User: The target is a bacterial hypervirulence associated protein, a TUDOR domain-containing protein, and the chain here may be just one domain of it. The starting binder is a nanobody.
Target sequence: MKDFSTNTEVRWNWGEGHATGYIREKFTDRVVRDIDGTEVVRDADEENPAYLVEQDDGQEVLKSASELEKAET
Starting nanobody: QVQLVESGGGLVQAGGSLRLSCGASGTSFILNRMGWYRQASGKQRELVASISRGGTPNYADSVKGRFTISRDNAKNTVYLQMNSLKPEDTAVYYCKANYYTAYGGDPYWGQGTQVTVSS

A model of the two together, with the target as the first chain:
Amino acid sequence: MKDFSTNTEVRWNWGEGHATGYIREKFTDRVVRDIDGTEVVRDADEENPAYLVEQDDGQEVLKSASELEKAET
Amino acid sequence: QVQLVESGGGLVQAGGSLRLSCGASGTSFILNRMGWYRQASGKQRELVASISRGGTPNYADSVKGRFTISRDNAKNTVYLQMNSLKPEDTAVYYCKANYYTAYGGDPYWGQGTQVTVSS
């Protein structure tokens, strides 16, 4: 449903504001990723893929497509 | 939940030094990547330095060789030693920490501390 290309800037709600980052990788199956020494697991499929998102300080996060919006000017 | 409190800002002459500290409360977990950003009046907030949970630092080109980031995981505290300060380092400095979640890390921000470098 939502589909984001690599390097697209996206945002998601966090706290009373939002966070942003850049799409680095898409997954349509279960993904396991080591993020900062912690194993992170996310289920994904064609209808709701998962994305690896990198913040500008290098922090990575796995987010589902349903959690993301394209960041626009 | 998680709260970040910066300290160590102030007024300093060019060529001087300051040490910023940022302590986290509201969690017993070791936080993910922590770091410092700054925002000068009328400019966008920019990354100054970050440090991974394992202690690997990353610096903006403009501060390499002058600033040193470090962390104490037992205290969930990040430090920024700022040496050879210049007037262009004047800004509000913000602490950022990424909290551990099931999906990696989502950011928390401090309220900022003013650093003013006079010529």
What part of the target is in play?

Expert: The site is a patch of strands and loops. Its strand residues are W12, A19, I35, T38, E39, V40, V41, R42, E54, Q55, G58, Q59, E60 and V61; W14, D36, G37, D56 and D57 lie in loops. So greasy and aromatic surface sits beside a good deal of negative charge. Structures and binding effects alike are calculated here, and only experiments could confirm them. Residues are numbered sequentially along each chain. The starting nanobody has no placement the model trusts, so its contacts are unknown.

User: Take R53→L / Y108→L, one mutation in CDR2 and one in CDR3. What happens?

Expert: Predicted affinity hardly moves, so the starting sequence remains the working design. Both mutations swap a large side chain that can hydrogen-bond for a greasy one. Neither version is placed reliably, so no contact explains the result.

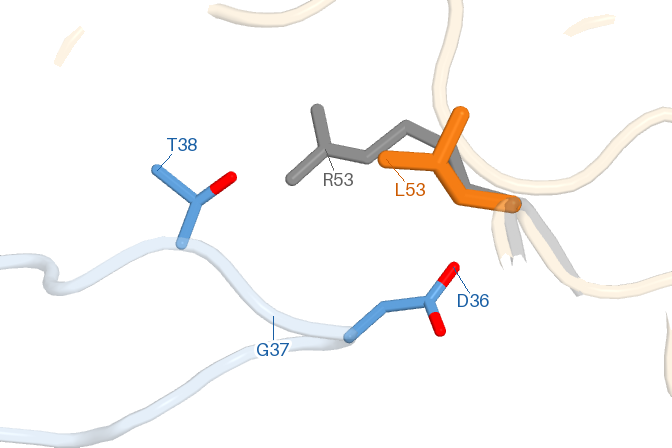
Close-up of R53→L, with the old side chain in gray, the new one in orange and target residues D36, G37 and T38 in blue. Each close-up shows one of several predicted models, with close polar atoms joined by dashes; the text follows the consensus of the predictions, so the two can differ.

User: And S50→R / D106→Y / Y108→N, with S50 in CDR2 and the other two in CDR3?

Expert: This variant is less likely to bind, by the model, and is dropped. It adds a positive charge at 50, replaces a negative charge with an aromatic ring at 106 and removes a ring at 108. With no dependable pose before or after, the loss can't be assigned to any one of them.

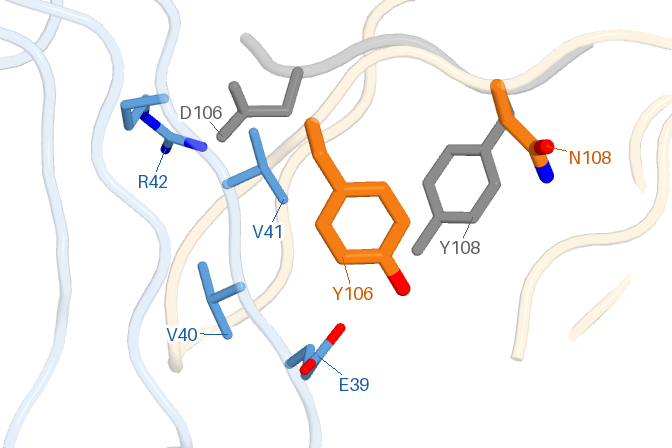
Close-up of D106→Y / Y108→N, the old binder laid onto the new pose, with target residues E39, V40, V41 and R42.

User: What about D106→I alone, in CDR3?

Expert: It is expected to be a weaker binder, and the working design stays as it was. A charged side chain becomes a bulky greasy one. The interface is still unresolved in both versions, so the cause stays open.

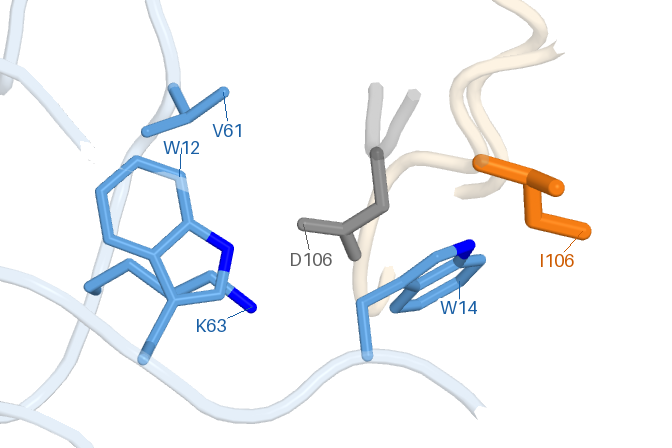
Close-up of D106→I, with target residues W12, W14, V61 and K63.

User: Next, R33→Y / N98→Q, in CDR1 and CDR3.

Expert: Predicted affinity falls, so neither mutation is kept. R33 gives up its positive charge for a ring, while N98 keeps its amide on a longer side chain. The model can't position either version well enough to show which change matters.

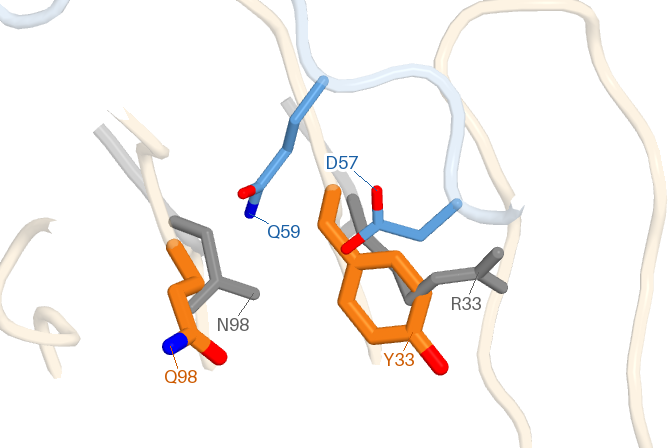
Close-up of R33→Y / N98→Q, the old binder laid onto the new pose, with target residues D57 and Q59.

User: How does D106→S do at that CDR3 position?

Expert: About as well as the working design, by the model, so it isn't carried forward. Here the new side chain can be placed: S106 hydrogen-bonds to the target's W14 and rests against it. Serine is small and polar, which may suit this spot, but the contact brings no predicted gain.

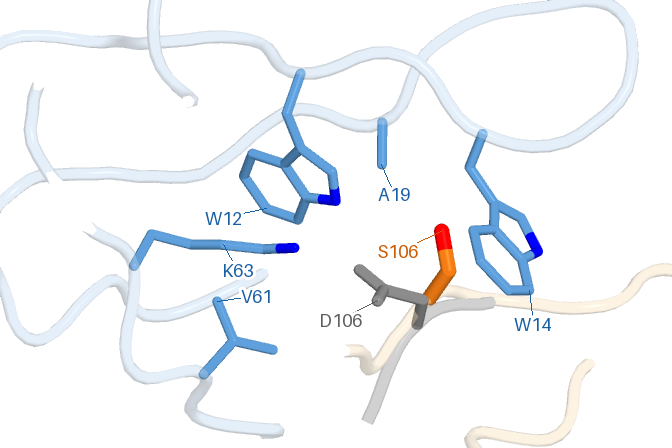
Close-up of D106→S, with target residues W12, W14, A19, V61 and K63.

User: Then R53→I / N98→K, in CDR2 and CDR3?

Expert: The variant is expected to be a weaker binder, and the working design is unchanged. R53 loses a positive charge and N98 gains one. Neither version has a trustworthy pose, so the two effects can't be separated.

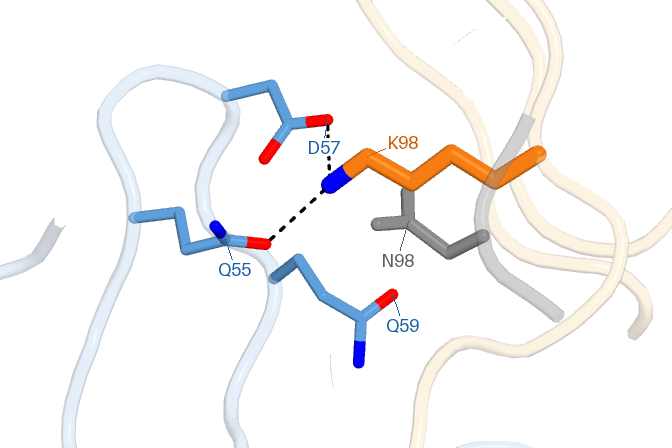
Close-up of N98→K, with target residues Q55, D57 and Q59.

User: Consider Y100→L / P107→A, both in CDR3.

Expert: Predicted affinity rises sharply, and both mutations enter the working design. The model now settles on an interface. L100 lies against I35, T38 and Q59 of the target, and A107 sits against W14. A compact greasy side chain plausibly suits the first patch and a small one the second, but the pair was changed together, so the credit can't be divided.

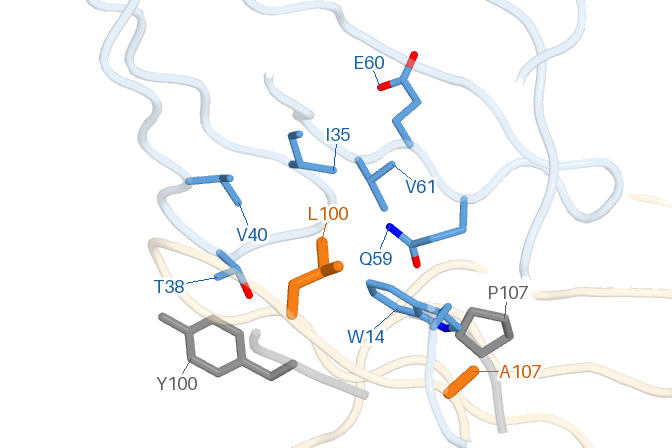
Close-up of Y100→L / P107→A, with target residues W14, I35, T38, V40, Q59, E60 and V61.

User: With those two in place, what does T101→I do, next door in CDR3?

Expert: It is far less likely to bind, by the model, so T101 stays. The threonine only grazes T38, E39 and V40, yet with isoleucine the reliable pose disappears. Trading a polar side chain for a bulkier greasy one may disturb the loop, though such slight contacts don't account for so large a drop.

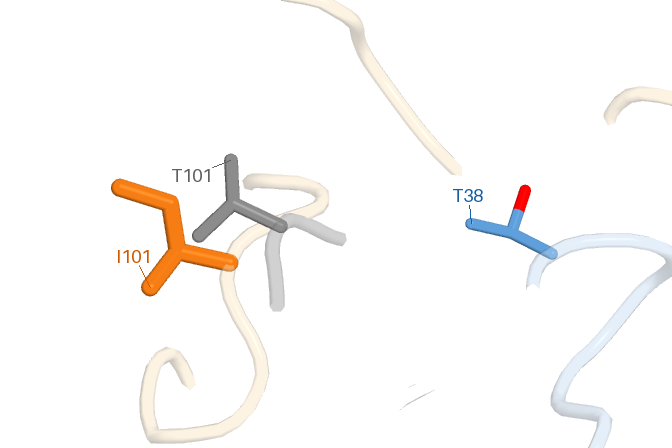
Close-up of T101→I, with target residue T38.

User: What about R33→M / Y103→D, in CDR1 and CDR3?

Expert: Predicted affinity drops steeply, and the working design holds. R33 lies against D57, G58 and Q59, and its backbone hydrogen-bonds to D36 and Q59. Y103 covers V41, with a backbone hydrogen bond to R42. None of this can be placed with confidence in the variant. Losing arginine's positive charge beside D57 may hurt, but Y103 changed too.

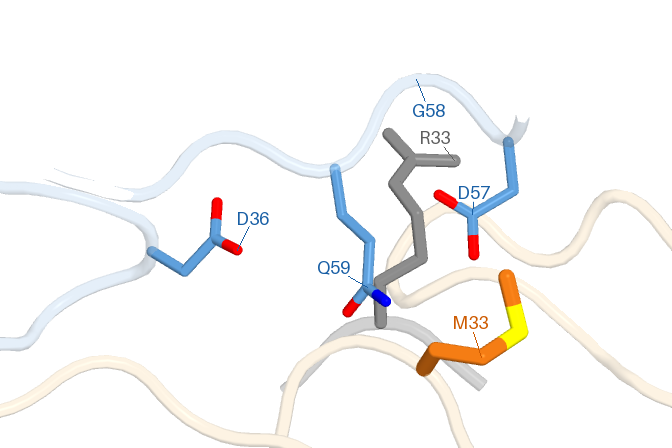
Close-up of R33→M, with target residues D36, D57, G58 and Q59.

User: Try N32→R / R33→H / D106→Y: two neighbors in CDR1 and one residue in CDR3.

Expert: This is expected to be a much weaker binder, and it is set aside. In the working design, N32's side chain hydrogen-bonds to T38 and to the backbone of D36, R33 makes the contacts just described, and D106 only brushes W14 and G15. The variant has no dependable pose. Losing N32's compact amide is one plausible cause among three changes.

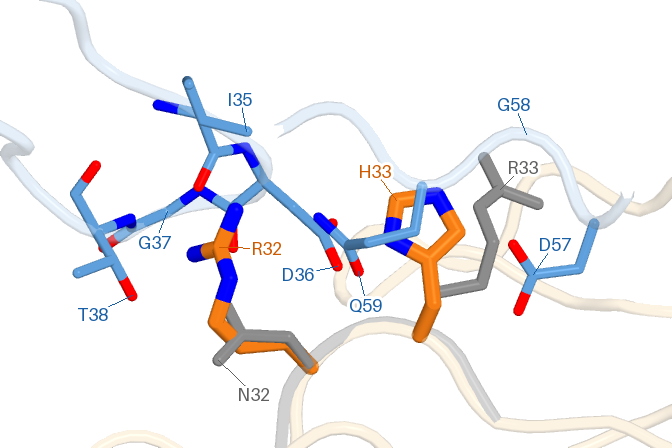
Close-up of N32→R / R33→H, the variant laid onto the earlier design's pose, with target residues I35, D36, G37, T38, D57, G58 and Q59.

User: And S50→R / K96→T / A107→R, the first in CDR2 and the others in CDR3?

Expert: Predicted affinity falls a long way, so all three original residues remain. S50 hydrogen-bonds to the backbone of D57, K96 forms a salt bridge with D57 and a hydrogen bond to Q55, and A107 sits against W14. The variant loses its defined interface. K96→T removes a charge that pairs with D57, a likely part of the damage, but the trial doesn't isolate it.

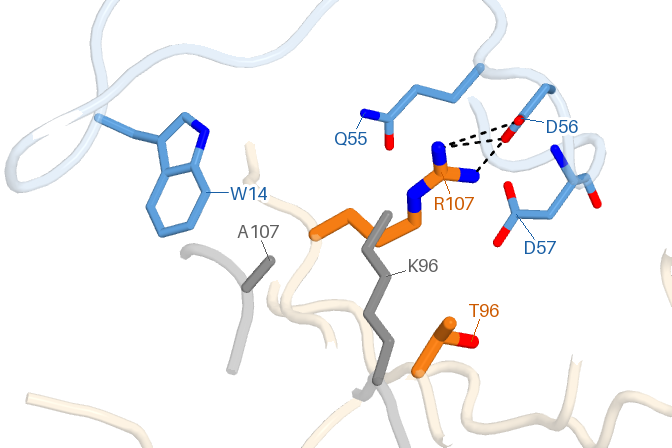
Close-up of K96→T / A107→R, with target residues W14, Q55, D56 and D57.

User: Back to CDR3 position 106, with D106→V this time?

Expert: No real change in predicted affinity, so D106 stays. Aspartate lightly touches W14 and G15; valine lightly touches W14 alone. With so little contact either way, a flat result is unsurprising.

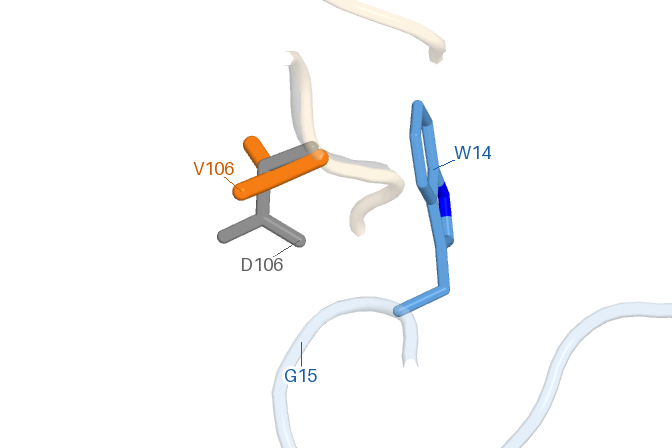
Close-up of D106→V, with target residues W14 and G15.

User: What does N58→R do, in CDR2?

Expert: It is more likely to bind, by the model, and joins L100 and A107 in the working design. N58 barely meets D57, whereas R58 forms a salt bridge with E54 and lies against G58 of the target. L100 also picks up contact with V40. The simplest inference is that a long, positively charged side chain suits this acidic edge.

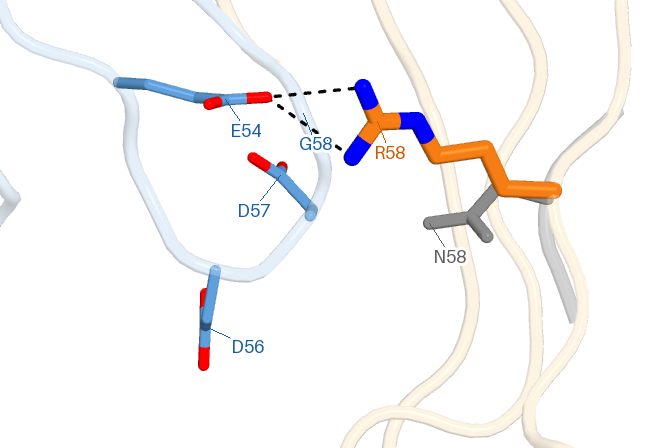
Close-up of N58→R, with target residues E54, D56, D57 and G58.

User: Now L100→T / Y103→D, both in CDR3.

Expert: The model expects a much weaker binder, so L100 and Y103 stay. T100 still touches I35 and T38 and gains a hydrogen bond to Q59, but it loses V40. D103 keeps the backbone bond to R42 without the tyrosine's cover over V41. Nearby, A102 trades its backbone pairing with V41 for a backbone bond to R42. Less greasy contact is a reasonable explanation, shared between two mutations.

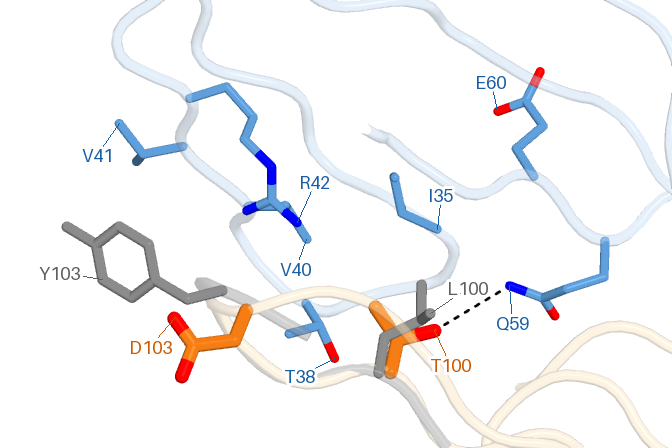
Close-up of L100→T / Y103→D, with target residues I35, T38, V40, V41, R42, Q59 and E60.

User: And N98→Q by itself, in CDR3?

Expert: Predicted affinity falls heavily, and N98 is kept. Its hydrogen bond to D57 is lost, though Q98 still rests on Q59. R33's backbone bond to Q59 and L100's contact with V40 go as well. Both side chains carry the same amide, so the extra length probably spoils the fit.

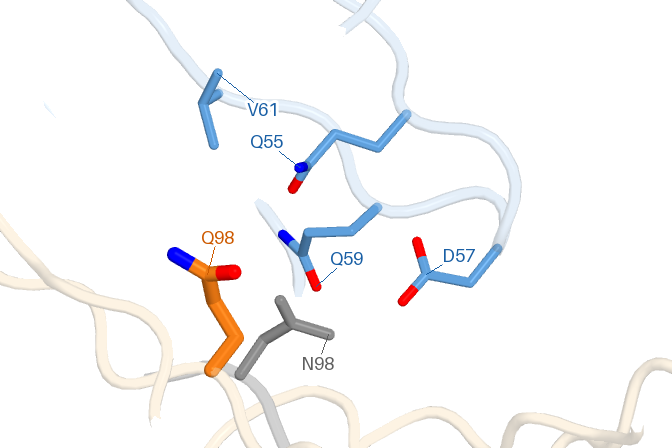
Close-up of N98→Q, with target residues Q55, D57, Q59 and V61.

User: How about L100→Y / A102→D, again in CDR3?

Expert: This variant is far less likely to bind, by the model, and the working design stands. Y100 reaches I35, V40 and V61 and hydrogen-bonds to the backbone of L62, while its own backbone bonds to T38. D102 forms a salt bridge with R42, but A102's backbone pairing with V41 is lost, as is Y103's contact there. The new contacts look favorable on paper, so they don't explain the drop.

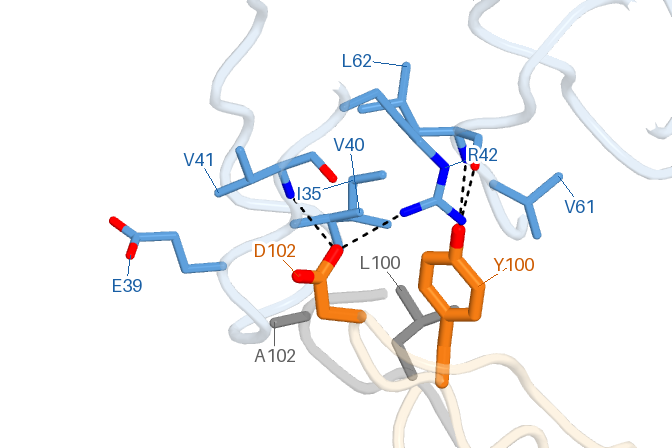
Close-up of L100→Y / A102→D, with target residues I35, E39, V40, V41, R42, V61 and L62.

User: Then S28→D / Y103→D / G105→W, one mutation in CDR1 and two in CDR3?

Expert: Predicted affinity climbs strongly, and all three mutations are adopted. Residue 28 has no steady contact before or after, and D103 merely skims V41 and R42 where Y103 had covered V41. The striking change is at 105: glycine hardly meets W14, but W105 lies against W12, W14, A19, Q55 and V61 and hydrogen-bonds to Q55. A broad aromatic side chain probably suits this greasy pocket, although the trial doesn't separate the three.

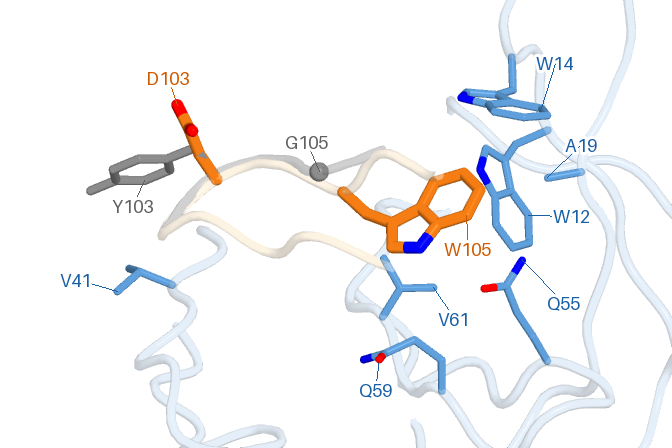
Close-up of Y103→D / G105→W, with target residues W12, W14, A19, V41, Q55, Q59 and V61.

User: Which design comes out on top, and what does this target want from a binder?

Expert: That last variant is the best of all, with a far higher predicted affinity than the starting nanobody. It carries S28→D, N58→R, Y100→L, Y103→D, G105→W and P107→A.
Final design: QVQLVESGGGLVQAGGSLRLSCGASGTDFILNRMGWYRQASGKQRELVASISRGGTPRYADSVKGRFTISRDNAKNTVYLQMNSLKPEDTAVYYCKANYLTADGWDAYWGQGTQVTVSS

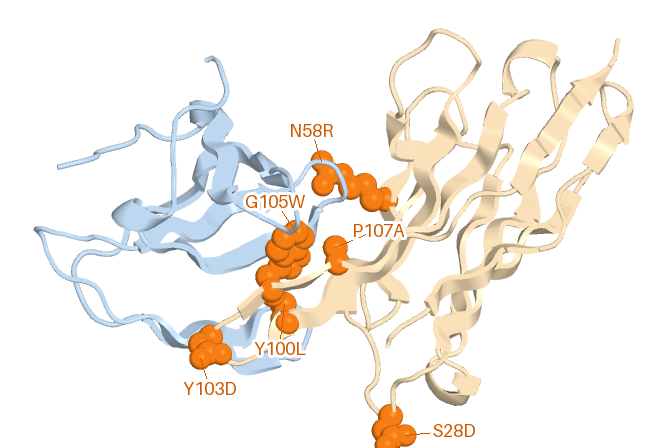
The whole final complex, with the target in pale blue, the binder in pale orange and the side chains that differ from the start as orange spheres.

User: So what should I carry into a new design?

Expert: The predictions favor matching two kinds of surface. Against the acidic side, they favor positive charge at 58, where arginine helped on its own, and at K96 and R33, which face D57. Replacing R33 or K96 always came with other changes, so their individual weight is uncertain. Small polar residues fit close by: N32 and S50 bond to the target's backbone, and N98 bonds to D57. Even the single step from N98 to glutamine is predicted to be costly.

Against the greasy side, a broad aromatic at 105 looks well suited to the pocket around W12 and W14, with a small residue at 107 beside W14. At 100, leucine did better than threonine or tyrosine, always in combination. A102 is best left alone, since its backbone pairs with V41.

Avoid isoleucine at 101, and be wary of bulk at 106, where serine and valine made little difference but isoleucine did worse. Position 103 is unsettled: aspartate appears in losing combinations and in the best design.